The target is a CBS domain-containing protein from Myxococcota, possibly just one domain of it. The site spans helices, strands and loops, and mixes charged side chains with hydrophobic ones.

Target sequence: MSADLSETATAVARRMREFRVGCVVVTQGARAIGILTDRDLVLRVMADALEPEKTLVSEIVTYDPTTLQQSDSIETALRLMRERGVRRLPIVRYDGKVTGIVTADDLTVLLAEELADLGAGIQHNVESTESR

The binder is a nanobody, which starts as: QVQLVESGGGLVQAGGTLKLSCAASGSTSGIYEMAWYRQAPGKQRELVASIAIRGIIYYADSVKGRFTISKDNAENTLYLRMNSLKPEDTAVYYCKARVPEGDDFAYYWGQGTQVTVSS

In silico complex, binder last:
């Protein structure tokens, strides 16, 4: 999900609600140039009493976000999130074009599912042994 | 704390050129973004152009191709070169700086400089 610098805070907030996302990648000609989160809308628009319908993304965006290459590993993503204190990483191609975004929630769900699969495998082995 | 002082405004004929300056002083080493806004009589203040870290530049569609934003980091001075001026460009032009503060940003504004473009 992306937005450009000329969109309003209201438009972005509606997009977040409609698509059930907490952030958007901000682009300029398909390049990832920034990130804007629902927390940013609270802190930079609502807390400062700005009018959301008159406040542009360019006024509140966080530029130069840490990005992830398409070929980067999950371990790289986790390390970058920890080292940079971010919960979201835009995914870009070599040319800087945005192809997606990965979130800490996505990785948490993935790791939880893998742990659940491991647990199911262990339980299956235990149940097979004891059913006799 | 950042103080911003604009200069360079004035009266110019349509088709003319002006160069606005915005001198930043105070704690300027952390300026994240600087921008020009304008407010015409009876209208809302609008973003004209901005320049941010890593040289990321934005122009409003109404000025793209006619206006050029630039910054002299050694002088901490923001410029707006306005070419092919139109009567619609008549407004008070304001300088804004965005500076990291705590976990977020603080915003500083200049007093504005009047630009009047006559037909």
């Amino acid at each position: 999900m992306s937005a450009d610098l000329s969109e309003t805070a209201t438009a972005v907030a509606r997009r977040m609600r409609e698509f059930r996302v907490g952030c958007v990648v901000v682009t300029q000609g398909a390049r990832a140039i920034g990130i804007l989160t629902d927390r940013d809308l609270v802190l930079r628009v609502m807390a400062d009493a700005l009018e959301p319908e008159k406040t542009l993304v360019s006024e509140i965006v966080t530029y130069d976000p840490t990005t992830l290459q398409q070929s980067d590993s999950i371990e790289t993503a986790l390390r970058l999130m920890r080292e940079r204190g971010v919960r979201r990483l835009p995914i870009v191609r070599y040319d800087g074009k945005v192809t997606g975004i990965v979130t800490a929630d996505d990785l948490t769900v993935l790791l939880a599912e893998e742990l659940a699969d491991l647990g199911a495998g262990i339980q299956h082995n235990v149940e097979s042994t004891e059913s006799r | 704390q950042v103080q911003l002082v604009e200069s360079g405004g004035g009266l110019v004929q349509a088709g003319g050129t002006l160069k606005l300056s915005c001198a930043a002083s105070g704690s300027t080493s952390g300026i994240y973004e600087m921008a020009w806004y304008r407010q015409a009589p009876g209208k809302q203040r609008e973003l004209v152009a901005s320049i941010a870290i890593r040289g990321i530049i934005y122009y409003a569609d109404s000025v793209k191709g006619r206006f050029t934003i630039s910054k002299d980091n050694a002088e901490n001075t923001l410029y707006l070169r306005m070419n092919s001026l139109k009567p619609e460009d008549t407004a008070v032009y304001y300088c804004k700086a965005r500076v990291p503060e705590g976990d977020d940003f603080a915003y500083y504004w200049g007093q504005g400089t009047q630009v009047t473009v006559s037909s």

Every structure and every change in binding here comes from prediction, not measurement. Residues are numbered sequentially along each chain, and belong to the binder unless marked as the target's. Each variant is built on and compared with the incumbent, the best design so far.

Q: If we swap in Arg54→Lys + Arg98→Lys, does the binder hold on any differently?

A: Yes, it is predicted to hold less well. In CDR2, Arg54 packs against target Asp64 and forms a salt bridge with it; in CDR3, Arg98 hydrogen-bonds to the backbone of target Val61. Lysine keeps the charge, so arginine's reach or hydrogen bonding may matter, but the variant cannot be placed reliably and neither substitution can be singled out.

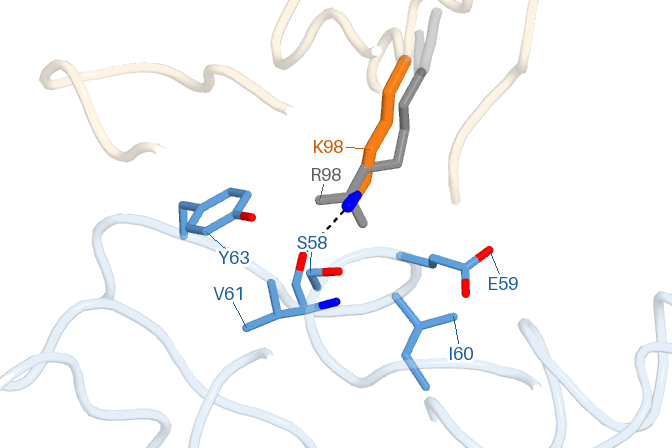
Arg98→Lys near target Val61 and Tyr63, with the old side chain gray, the new orange and target residues blue. These views use one predicted model apiece and draw its polar contacts as dashes; the discussion ignores those that don't recur across predictions.

Q: What happens to binding with Tyr32→Asp?

A: Predicted binding gets far weaker. Tyr32, in CDR1, lies against target Tyr63 and hydrogen-bonds to its backbone. The variant has no dependable pose, but the starting design seems to rely on that ring.

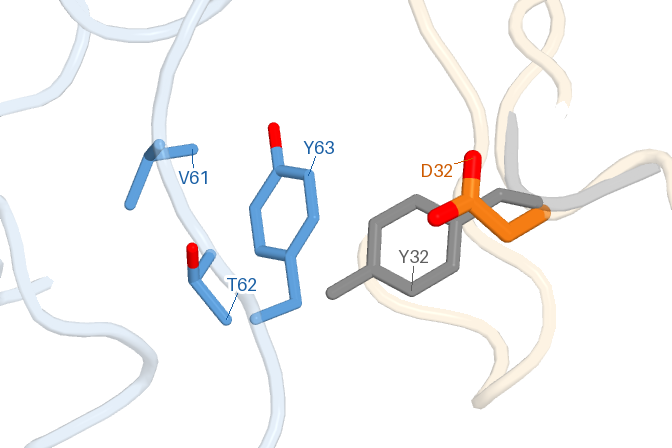
Tyr32→Asp, laid onto the incumbent's pose beside target Tyr63.

Q: Suppose Arg54→Ser were present. Would this be a poorer binder?

A: Yes, a far poorer one is predicted. Serine is short and uncharged, so it presumably gives up the salt bridge to target Asp64, though there is no trustworthy structure to confirm it.

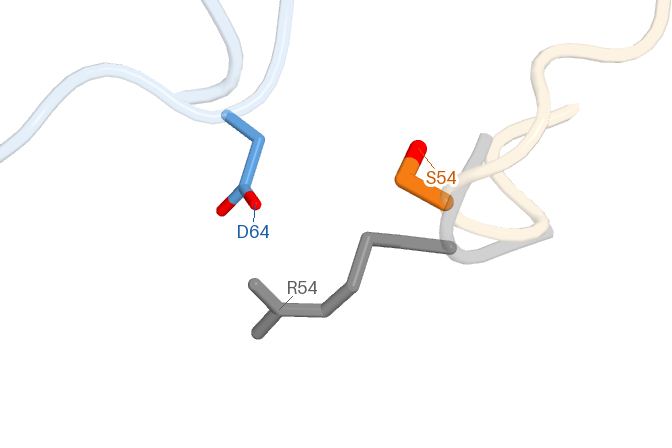
Arg54→Ser, overlaid on the incumbent's pose near target Asp64.

Q: Is Ile56→Ser + Tyr58→Phe predicted to strengthen or weaken binding?

A: Neither; predicted binding stays about the same, and the starting design remains the incumbent. In CDR2, Ser56 keeps contact with target Tyr63 but loses target Ile33, while Phe58 adds target Leu56 and Ser58 to its neighbours. Leu47 and Tyr107 also lose contacts, so gains and losses may cancel.

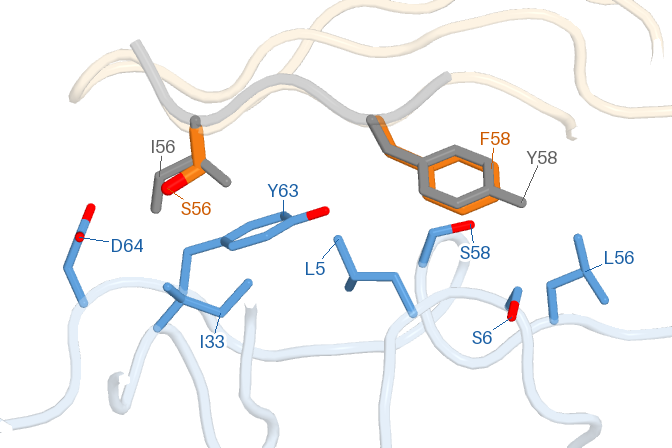
Ile56→Ser + Tyr58→Phe among target Leu5, Ile33, Leu56 and Tyr63.

Q: If we swap in Glu33→Phe, does the binder's hold change?

A: Yes, it is predicted to hold on better, and this becomes the incumbent. Glu33, in CDR1, only grazes target Ser58 and Tyr63, whereas phenylalanine packs against that tyrosine. An aromatic neighbour probably suits the ring better than a carboxylate does. Elsewhere, Tyr58 gains contact with target Ser58, and Tyr107 loses its hydrogen bond to the target backbone.

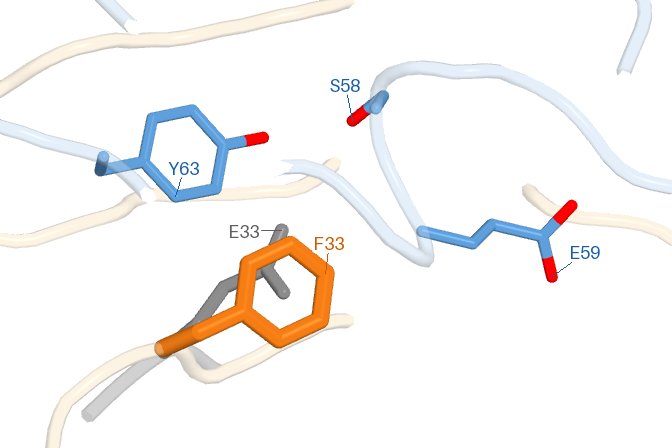
Glu33→Phe beside target Ser58, Glu59 and Tyr63.

Q: What happens if we go with Ala52→Pro?

A: Predicted binding weakens sharply. Ala52 sits against target Tyr63. Proline restricts the backbone and lacks an amide hydrogen, so it may distort CDR2, although the variant's placement is too uncertain to tell.

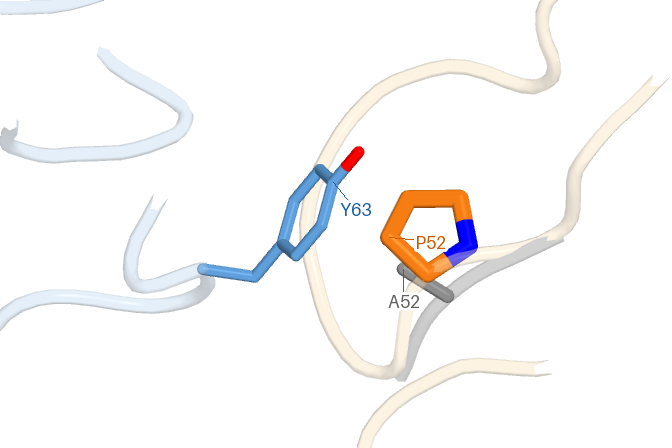
Ala52→Pro, superimposed on the incumbent's pose by target Tyr63.

Q: Suppose Tyr58→Phe came alone. Would binding suffer?

A: No, it is predicted to improve, and the substitution is kept. Both rings touch target Leu5, Ser6, Leu56 and Ser58, so the contacts do not explain the gain. Perhaps this leucine-lined patch prefers a ring without a polar hydroxyl.

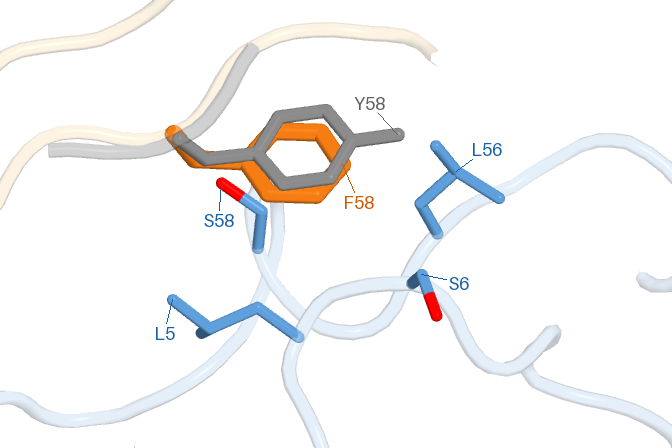
Tyr58→Phe with target Leu5, Ser6, Leu56 and Ser58.

Q: Is Ser50→Gln expected to strengthen or weaken binding?

A: It is expected to weaken it greatly. Ser50, in CDR2, hydrogen-bonds to target Ser58. The longer glutamine may be awkward to accommodate, but no reliable pose emerges to show how.

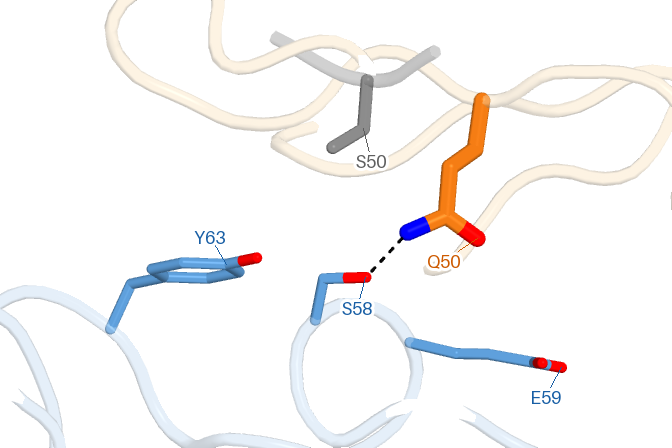
Ser50→Gln near target Ser58, Glu59 and Tyr63.

Q: If we swap in Tyr32→Asp + Tyr107→His, does the binder hold on differently?

A: Yes, its predicted hold improves, and both substitutions join the incumbent. Asp32 gives up target Tyr63 and finds no steady partner, while position 107, in CDR3, goes from brushing target Arg44 to brushing target Asp48.

The gains lie elsewhere: Ile53 meets target Asp64, Arg98 packs against target Tyr63, and Asp103 forms a salt bridge with target Arg39. Arg98 also escapes the like charge of target Arg44, although Ser50's hydrogen bond and Asp104's salt bridge disappear. Tyr32→Asp alone is very costly in the starting design; here, Phe33 may cover target Tyr63 in the old ring's place. Neither substitution can take sole credit.

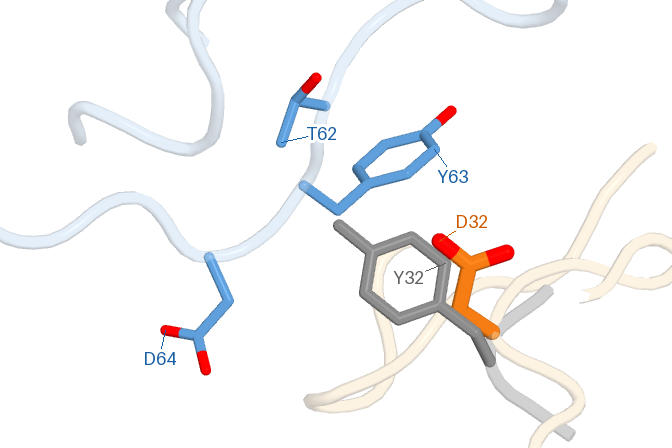
Tyr32→Asp near target Thr62, Tyr63 and Asp64.

Q: What happens to binding with Ile53→Val?

A: Little is predicted to change, so the incumbent stays. Isoleucine packs against target Tyr63 and Asp64, which the shorter valine scarcely reaches. That packing seems to contribute little.

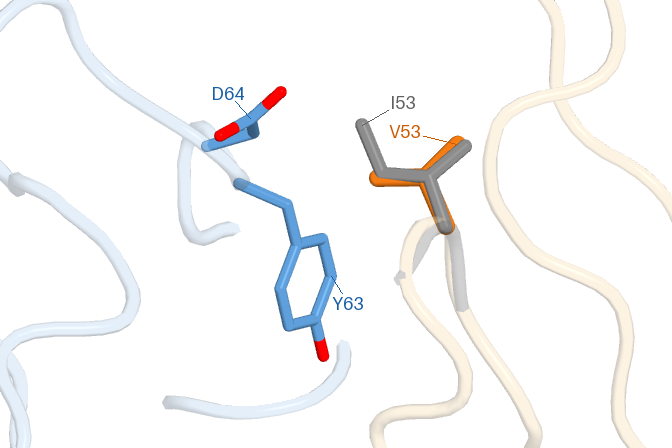
Ile53→Val beside target Tyr63 and Asp64.

Q: Suppose Ile53→Phe + His107→Phe were present. Would the binder be poorer?

A: Yes, far poorer by prediction. Phe53 keeps target Asp64 but loses target Tyr63, and Arg54 stops packing against that aspartate. Position 107 still only skims target Asp48. A bulky ring at 53 may disturb CDR2, but the two substitutions cannot be separated.

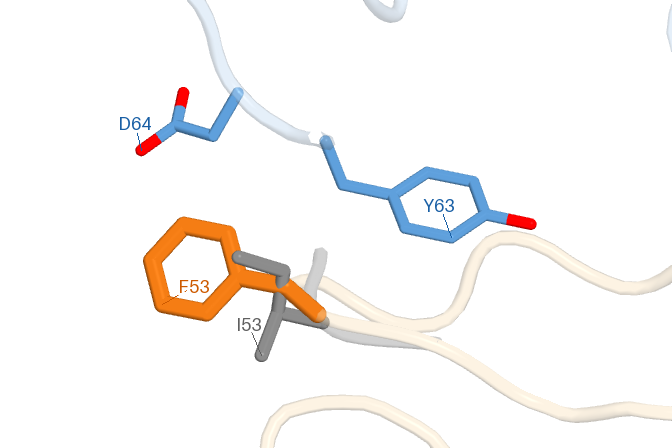
Ile53→Phe beside target Tyr63 and Asp64.

Q: Is Asp104→Gln + Phe105→Tyr predicted to strengthen or weaken binding?

A: Neither; the prediction is about level, and the pair is not kept. Gln104 removes a negative charge near target Asp48 but makes no lasting contact. Tyr105 rests on target Arg44 as phenylalanine does, while Asp103 loses its backbone hydrogen bond to that arginine, possibly offsetting any relief.

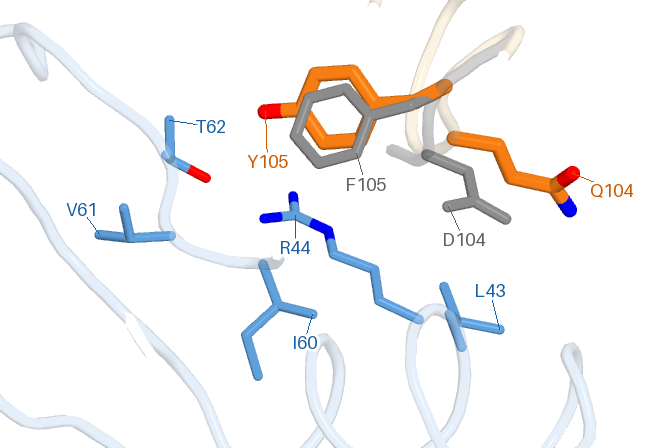
Asp104→Gln + Phe105→Tyr near target Leu43, Arg44 and Ile60.

Q: If we swap in Arg54→Lys + Phe58→Val, does the hold change?

A: Not really; it is modelled much as before, and the incumbent stands. Lys54 keeps the salt bridge to target Asp64, losing the packing but also a like-charge approach to target Arg31. Val58 retains only target Leu5 and Ser58. Links to target Gln28 and Arg39 go too, as does Asp104's closeness to target Asp48, so reduced repulsion may balance the lost contacts.

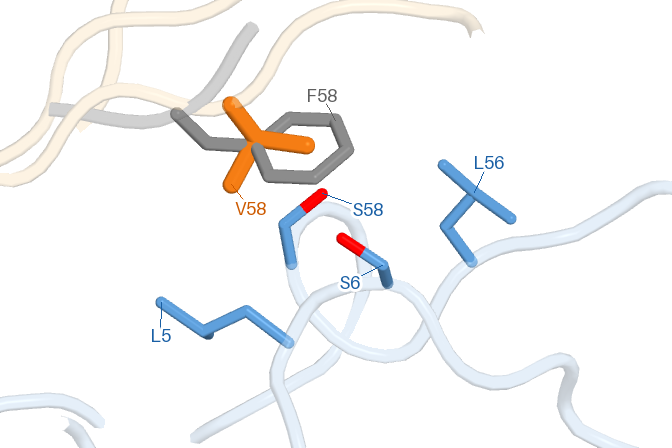
Phe58→Val with target Leu5, Ser6, Leu56 and Ser58.

Q: What happens if we go with Ser50→Gln + Phe105→Asp?

A: Predicted binding gets weaker. The new contacts do not explain this: Gln50 hydrogen-bonds to target Tyr63 and the backbone of target Ser58, where serine now hardly touches, and Asp105 forms a salt bridge with target Arg44. Perhaps these fail to repay the loss of Phe105's ring, Arg98's packing and Asp103's backbone hydrogen bond.

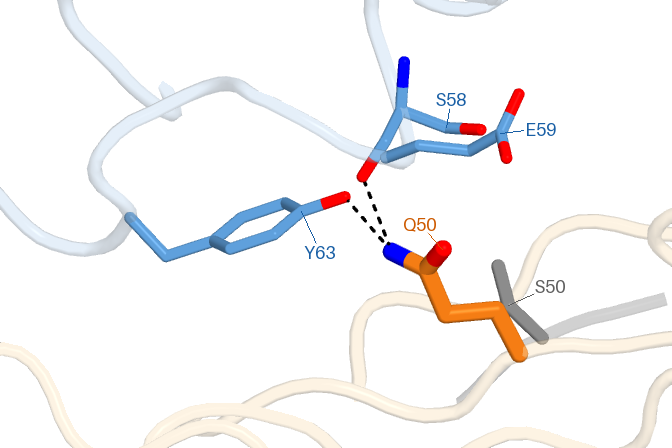
Ser50→Gln beside target Ser58, Glu59 and Tyr63.

Q: Suppose Asp104→Ser were present. Would this be a poorer binder?

A: No, it is predicted to be about as good, leaving the incumbent in place. Serine removes the like charge near target Asp48 and touches the site only lightly, while Asp103 picks up target Leu43. The repulsion apparently costs little.

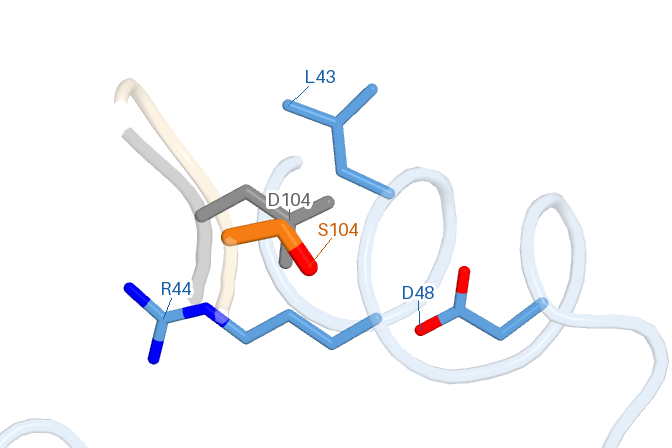
Asp104→Ser near target Leu43, Arg44 and Asp48.

Q: Is Phe58→Trp + Phe105→Arg predicted to strengthen or weaken binding?

A: It is predicted to weaken it. Trp58 keeps both target leucines and hydrogen-bonds to target Ser6, but loses target Ser58. Arg105 bonds to the backbone of target Ile60 and Val61, yet puts a positive charge against target Arg44. Arg98's packing and Asp103's backbone bond vanish again. Repulsion, bulk or both could be responsible.

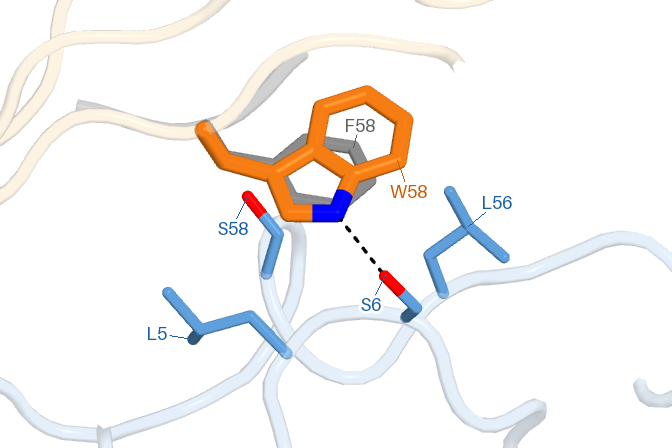
Phe58→Trp with target Leu5, Ser6, Leu56 and Ser58.

The best design carries Tyr32→Asp + Glu33→Phe + Tyr58→Phe + Tyr107→His. It is predicted to bind far better than the start, with moderate confidence in the modelled interface.

Its sequence is: QVQLVESGGGLVQAGGTLKLSCAASGSTSGIDFMAWYRQAPGKQRELVASIAIRGIIFYADSVKGRFTISKDNAENTLYLRMNSLKPEDTAVYYCKARVPEGDDFAHYWGQGTQVTVSS

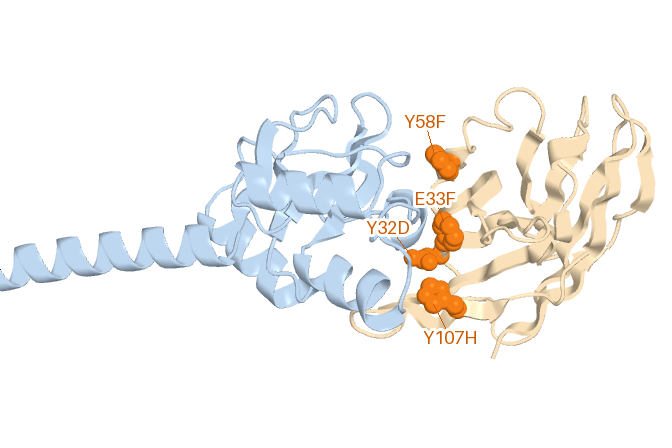
The final complex, with the target pale blue, the binder pale orange and side chains that differ from the start as orange spheres.

For this target, the predictions favor surrounding its Tyr63 with packing side chains: an aromatic at 33, alanine at 52, aliphatic residues at 53 and 56, and Arg98, which also bonds to the target backbone. They favor a positive charge at 54 for target Asp64, phenylalanine over tyrosine at 58 for the leucine patch, and probably an aromatic at 105 against target Arg44. Asp103 and framework Tyr37 and Gln44 add polar contacts whose worth is untested, while position 104 tolerates change.

The predictions discourage proline at 52, serine at 54 and glutamine at 50. On the weaker evidence of paired substitutions, they also discourage a ring at 53 or a charge at 105. Removing the Tyr32 ring depends on context, faring well only alongside other changes.